Reshaping a nanobody interface against an ABC transporter ATPase

The target is an ABC transporter ATPase from Bacteroidota, or possibly one domain of it: MLTPKIAHLPDFDDASRVWVYVSARPLSQAEAETLQEAIDDFTERWTAHNRALKAVGEVFARQFVLLMVDESQAGASGCSIDQSVHFLEAMSHQMGVDLLERMRFGWVEDGRLHMAHRDEFAEYVRSHRIGPSTLVVNTLVQTKRDLRERWLVSFDQSWHQRVV

The starting binder is a nanobody of 115 residues: QVQLQESGGGLVQPGGSLRLSCAASGSIESIEYMGWYRQPPGKQREWVATIDSNGLAIYADSVKGRFAISRDNAKNTVYLQMNDLKPEDTAVYYCNAQDLDKDSWGQGTQVTVSS

Predicted starting complex, target first:
């Protein structure tokens, strides 16, 4: 998959809110399956003000965690967001992997997803392995529409230019 | 575990068109992406285009606007429509199917663009 499956769910509104998190390392197949099951359980029980959220989550490419809430029924609150962060912190501790990594970036090279820490990514930019037209992963998308349409963007149109 | 069969290659004049097909069989449920690669004479294999199961397509810069990848999920078949062909598009074109761990490759189909 070049984009997360949840970007294409027909029963979630395009304005659905999205949060993207990055694993500090690639997950194994078993780790990804365990995490996906835990995410499914969490999103089934996820609430705001004692109302169930219409929510879904995905472990994508063994590298990313995505959570999505269709706010047409009930919107996520600050407490709801705190619950999701606490869930990811607990899973990070349980699995021995930081799921809240902020400095690991993705790009497409030869039709494949690659990941590197910011310092290594910056070296690839300097050495022209990553060029202006290279597709990079936009982890700052905030809606289902943007997840579908702006998950992969060229480096020269991306926020990555400002942090390398 | 995944078998790929390409077809549709041939000889065409510059400015012409061809449509390549790649039918997938076997353990196809593990496939994350399908795509096309090509190997020009005397050069290394290079990526052409990739499509995911939702129909999102990405292209190498050299073929953007001229080539279109598509898929028919009912037939487990991926197509490469190649328009405005140039002599530099001459290559053996390989179908590829990927999961996160490994690739499967077709045997390739020759495309020759020559006046």
């Amino acid at each position: 998959m070049l984009t997360p499956k949840i970007a294409h769910l027909p029963d979630f509104d395009d304005a659905s809110r999205v949060w993207v998190y990055v694993s500090a390392r690639p997950l194994s197949q078993a780790e990804a399956e365990t995490l996906q099951e835990a995410i499914d359980d969490f999103t089934e029980r996820w609430t705001a003000h004692n109302r169930a959220l219409k929510a879904v989550g995905e472990v994508f490419a063994r590298q990313f965690v995505l959570l999505m809430v269709d706010e047409s029924q009930a919107g996520a609150s600050g407490c709801s967001i705190d619950q999701s962060v606490h869930f990811l912190e607990a899973m990070s501790h349980q699995m021995g992997v930081d799921l809240l990594e902020r400095m690991r970036f993705g790009w497409v090279e030869d039709g494949r997803l690659h990941m590197a820490h910011r310092d290594e990514f910056a070296e690839y930019v300097r050495s022209h392995r990553i060029g202006p037209s290279t597709l990079v992963v936009n982890t700052l998308v905030q809606t289902k529409r943007d997840l579908r349409e702006r998950w992969l963007v060229s480096f020269d149109q991306s926020w990555h230019q400002r942090v390398v | 575990q995944v078998q790929l069969q390409e077809s549709g290659g041939g000889l065409v004049q510059p400015g012409g068109s061809l449509r390549l097909s790649c039918a997938a069989s076997g353990s196809i449920e593990s496939i994350e992406y399908m795509g096309w690669y090509r190997q020009p004479p005397g050069k290394q294999r290079e990526w052409v285009a990739t499509i995911d199961s939702n129909g999102l397509a990405i292209y190498a810069d050299s073929v953007k606007g001229r080539f279109a990848i598509s898929r028919d999920n009912a037939k487990n078949t991926v197509y490469l429509q190649m328009n405005d062909l140039k002599p530099e598009d001459t290559a053996v074109y390989y179908c590829n199917a990927q999961d996160l761990d490994k690739d499967s490759w077709g045997q390739g189909t020759q495309v020759t663009v020559s006046s």

The site comprises the target's N-terminal stretch from M1 to H8, the segment from D110 to R112, a loop bearing R62, and strand residues such as L135. The binder's CDR1 and CDR2 loops meet the N-terminus, its framework lies against D110 and G111, and CDR3 faces the two arginines. Numbering is sequential along each chain and follows no antibody scheme. All structures and changes in binding described here are computed predictions, not measurements.

The first mutant combines Y33W, N54M, L100M and D103Q. Originally, binder Y33 rests on target M1 and L2, N54 on H8, and L100 on A61 and R62, while D103 forms a salt bridge with target R112. Predicted binding deteriorates. Binder M54 adds contact with target M1, but W33 gives up a hydrogen bond to the M1 backbone for one to G111, and the salt bridge disappears. The loss cannot be assigned to one replacement.

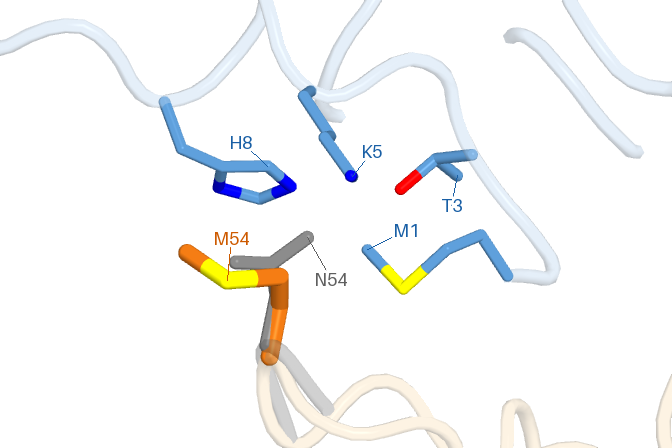
N54M beside target M1, T3, K5 and H8, with the old side chain gray, the new one orange and target residues blue. These views use one predicted model apiece and draw its polar contacts as dashes; the text counts only contacts that most of the models share.

The next mutant, again made from the starting design, carries E32K, Y33G, L56I and L100K. Binder E32 and Y33 hydrogen-bond to target M1, L56 touches L2, and L100 touches A61 and R62. Predicted affinity is about level, and the starting design stays. Binder G33 and K100 hardly reach the target, while D52 and N54 gain hydrogen bonds to target T3, so gains and losses may cancel.

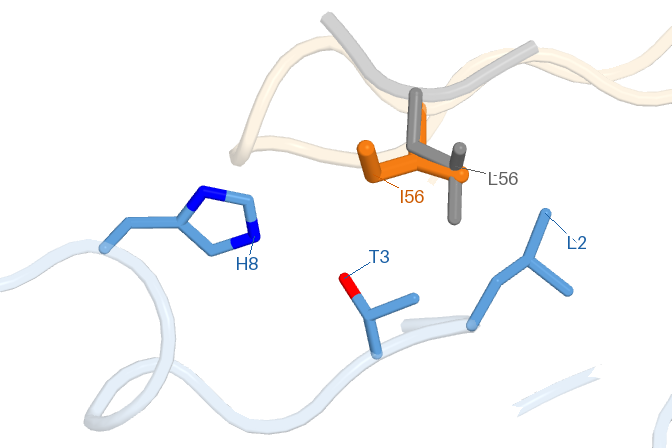
L56I with target L2, T3 and H8.

L100E alone puts an acid in place of the leucine lying against target A61 and R62. Computed against the starting design, the outcome is negative for binding. The glutamate leaves both partners and only grazes target Q29. A negative charge next to binder D101 may be unwelcome.

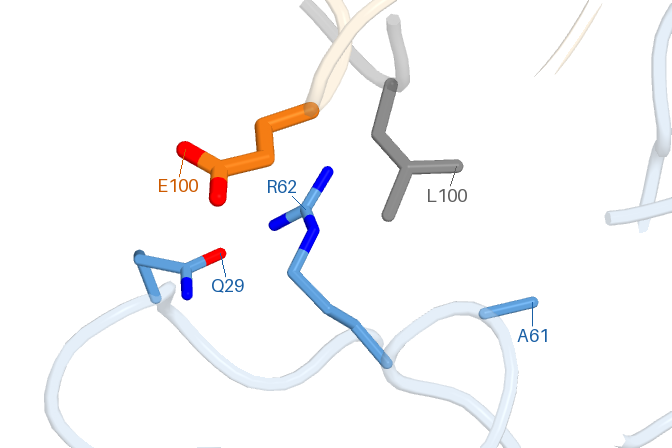
L100E with target Q29, A61 and R62.

D103E lengthens by one methylene group the acid that pairs with target R112. This mutant is predicted to enhance affinity and becomes the best design so far. The salt bridge persists with no new partner, so the longer side chain perhaps reaches the arginine with less strain.

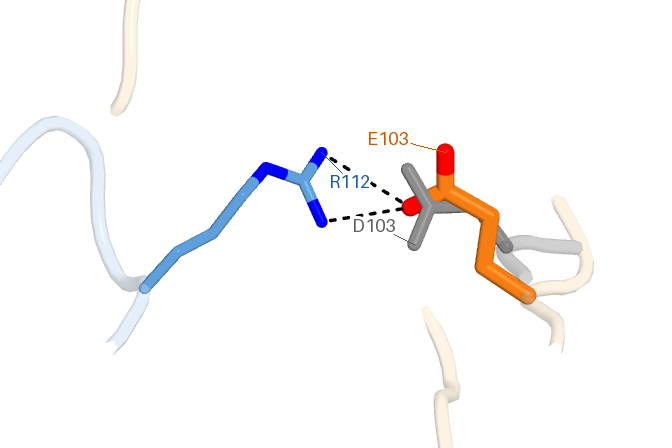
D103E with target R112.

With E103 carried forward, D101Q neutralizes the binder's salt-bridge partner for target R62. Were the binder to take on this replacement, the expected result would be a large loss of binding. No reliable binding arrangement emerges, which suggests that the charge pair helps anchor CDR3.

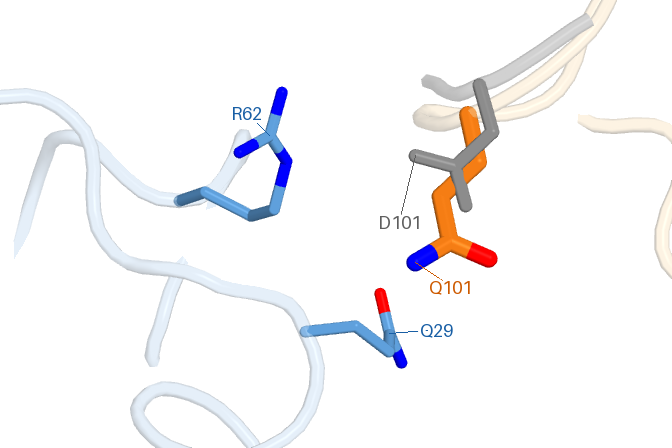
D101Q with target Q29 and R62.

E32W places a bulky ring on a CDR1 residue whose backbone hydrogen-bonds to that of target M1. Predicted binding deteriorates sharply. The binder can no longer be placed with confidence, so the cause is uncertain. Lysine was tolerated here in combination, making crowding a likelier explanation than loss of the acid.

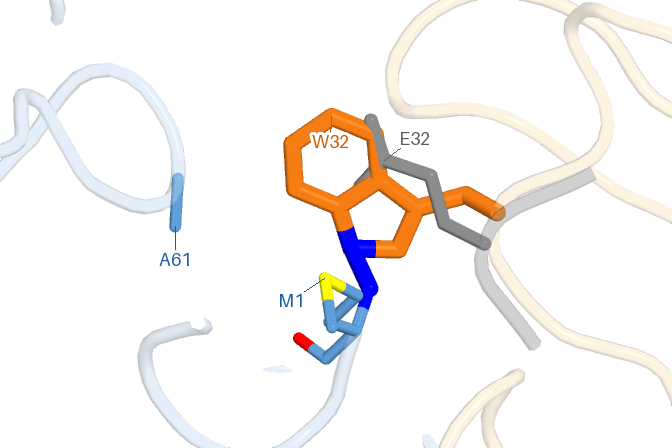
E32W with target M1 and A61.

Q98E turns a CDR3 amide that hydrogen-bonds to target R112 into an acid. The mutant shows a large loss in predicted affinity. E98 does form a salt bridge with that arginine, but binder Y33 and D52 lose their hydrogen bonds to the backbone of target M1 and L2. A second acid competing with binder E103 may shift the whole interface. A new salt bridge has to be weighed against what it disturbs.

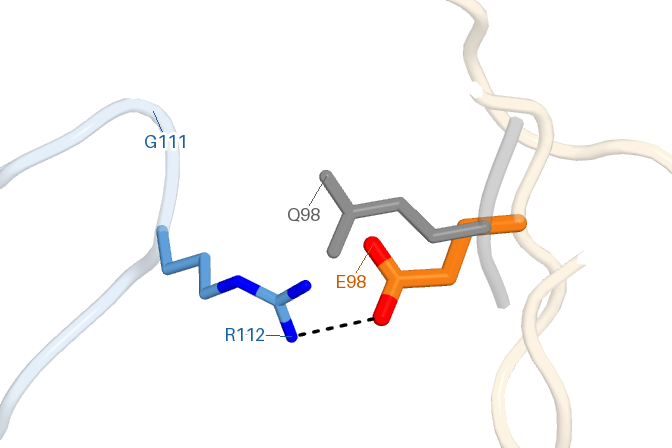
Q98E with target G111 and R112.

D52G, N54L, L56A and D101Y come together. Binder D52 holds target M1 and L2, N54 touches H8, L56 touches L2 and T3, and D101 pairs with R62. Computed against the best design so far, the outcome is strongly negative for binding, and no dependable structure of the complex results. Losing D101 could suffice, as D101Q suggests, although the CDR2 replacements may contribute.

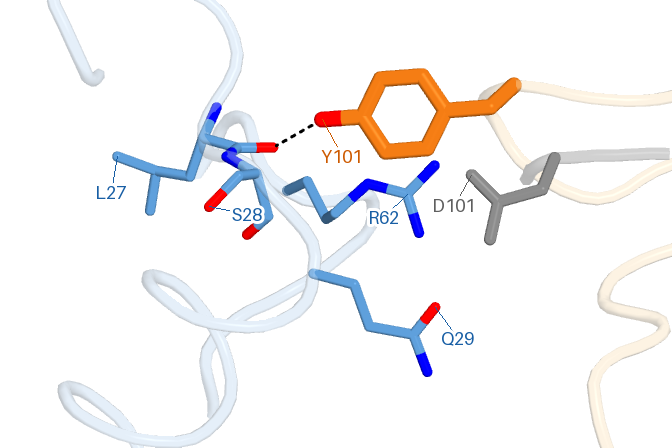
D101Y with target L27, S28, Q29 and R62.

Another mutant combines E32Q, S53Y, N54Y and L56H. Binder E32 bonds to target M1, which S53 only brushes, while N54 meets target H8 and L56 meets L2 and T3. The combination is predicted to roughly preserve affinity and is not kept. Binder Y54 lies against target K5 and H8, and H56 bonds to the backbone of target R148. These gains may be offset because Q32 and Y53 find no lasting partner and binder D52 exchanges its hydrogen bond to target L2 for one to T3.

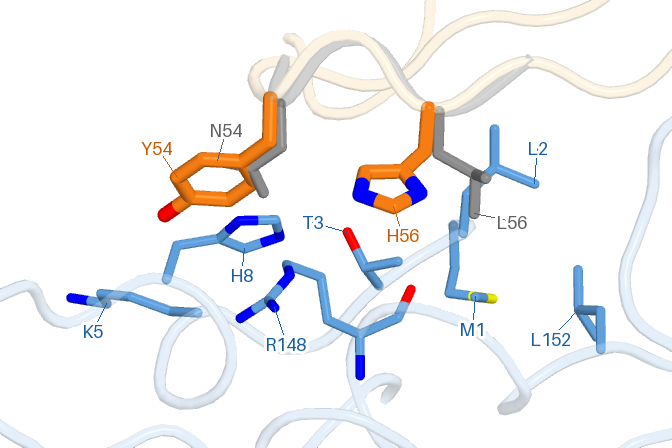
L56H and N54Y with target M1, L2, T3, K5, H8, R148 and L152.

T50K introduces a long, charged side chain where a small threonine touches target L2. Were the binder to adopt it, a large loss of binding would be expected. The complex has no well-defined arrangement, plausibly because lysine fits poorly beside the hydrophobic leucine.

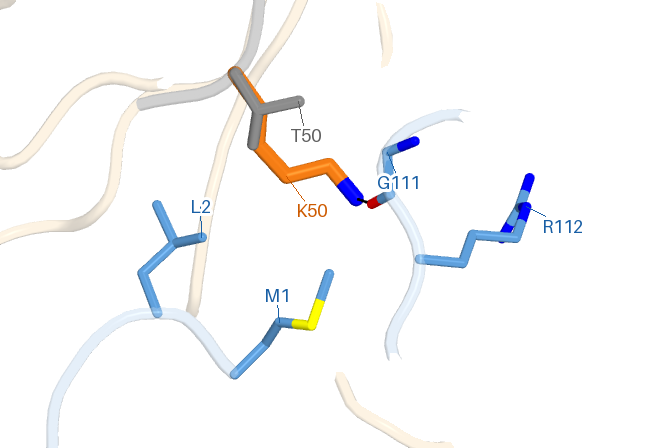
T50K with target M1, L2, G111 and R112.

D52K reverses the charge of the residue that lies against target M1 and L2 and hydrogen-bonds to the L2 backbone. Predicted binding deteriorates greatly. The binder settles in a different position, where K52 bonds to the backbone of target M115 and pairs with E120. The short acid seems to hold CDR2 on the N-terminal stretch in a way lysine cannot.

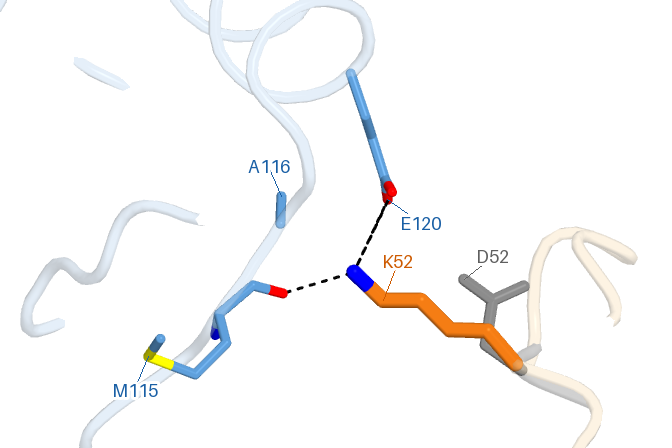
D52K with target M115, A116 and E120, the old binder superimposed on the new pose.

D52T, N54G, L56F and I58L remodel CDR2. Between them, the old residues touch target M1, L2, T3, H8, V108 and L135. The result is a large loss in predicted affinity. The binder again relocates, with T52 bonding to target E120 and L58 meeting target R25. Removal of D52 is a reasonable suspect, but this mutant cannot separate the four replacements.

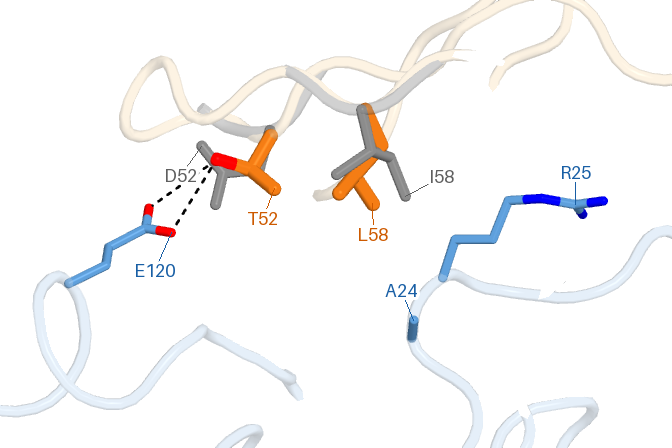
I58L and D52T with target A24, R25 and E120, the old binder superimposed on the new pose.

L100E now recurs in the design carrying E103, where the leucine still rests on target A61 and R62. Against the best design so far, the computed outcome is strongly negative for binding. The glutamate merely skims target Q29 and R62 and forms no salt bridge, again suggesting a cost for unpaired charge in an already acidic loop.

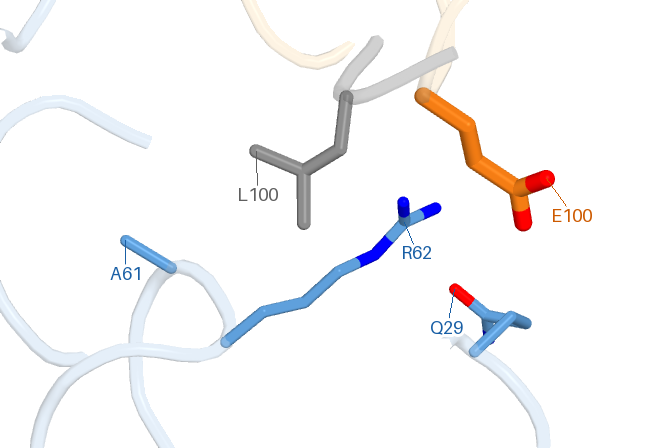
L100E with target Q29, A61 and R62.

Y33N substitutes a small amide for the tyrosine that touches target M1 and L2 and hydrogen-bonds to the M1 backbone. It is predicted to enhance affinity greatly and gives the best design so far. N33 keeps that hydrogen bond but lets go of target L2, and binder E32 now settles against M1. Keeping the bond with less bulk may let CDR1 fit more closely. Neither tryptophan nor glycine, each tried in combination, retained it.

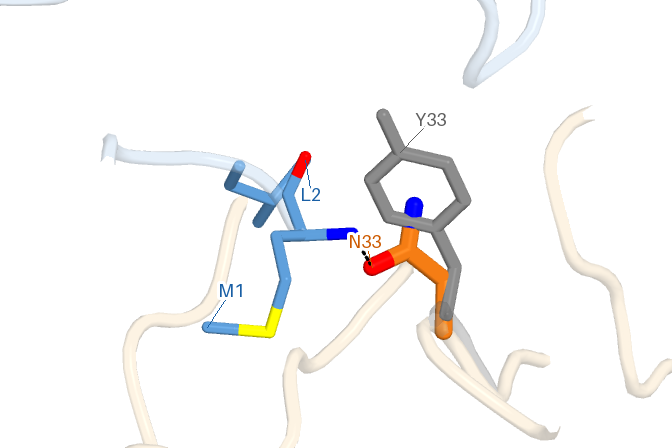
Y33N with target M1 and L2.

L56F, I58V, Q98Y and L100P are added to the design carrying N33 and E103. Here binder L56 touches target L2, I58 touches L2 and L135, Q98 only brushes G111 and R112, and L100 rests on A61 and R62. With these replacements the expected result is an improvement in binding, and all four are kept. Binder F56 spreads across target L2, T3, L135 and L152, V58 retains L2, and Y98 lies against R112, while P100 scarcely reaches R62. Wider burial by the two rings may outweigh the lost contacts, though no replacement is tested alone. F56 also appeared in a mutant that lacked D52 and fared badly, so its setting probably matters.

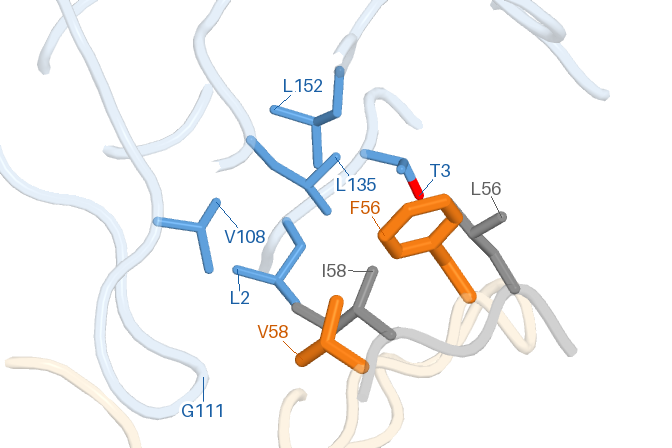
L56F and I58V with target L2, T3, V108, G111, L135 and L152.

The best design overall carries Y33N, L56F, I58V, Q98Y, L100P and D103E. Its interface is modelled with confidence, and it is predicted to bind far better than the starting nanobody.

Its sequence is: QVQLQESGGGLVQPGGSLRLSCAASGSIESIENMGWYRQPPGKQREWVATIDSNGFAVYADSVKGRFAISRDNAKNTVYLQMNDLKPEDTAVYYCNAYDPDKESWGQGTQVTVSS

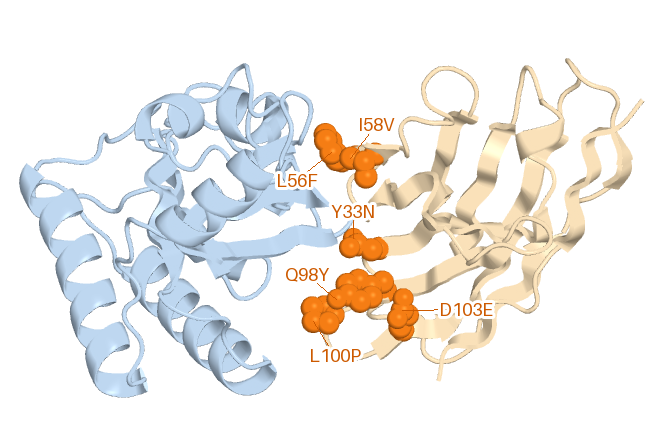
The final complex, with the target pale blue, the binder pale orange and side chains that differ from the start as orange spheres.

The predictions favor a binder that holds the backbone of the target's N-terminus with short polar side chains at N33, D52 and N54. They also favor one acid for each target arginine, D101 for R62 and E103 for R112. Aromatic rings at binder position 56, over target L2, L135 and L152, and at 98, against R112, are favored as part of a set with V58 and P100. The changes to avoid are removing the acid at binder position 52 or 101, adding one at 98 or 100, and placing tryptophan at 32 or lysine at 50.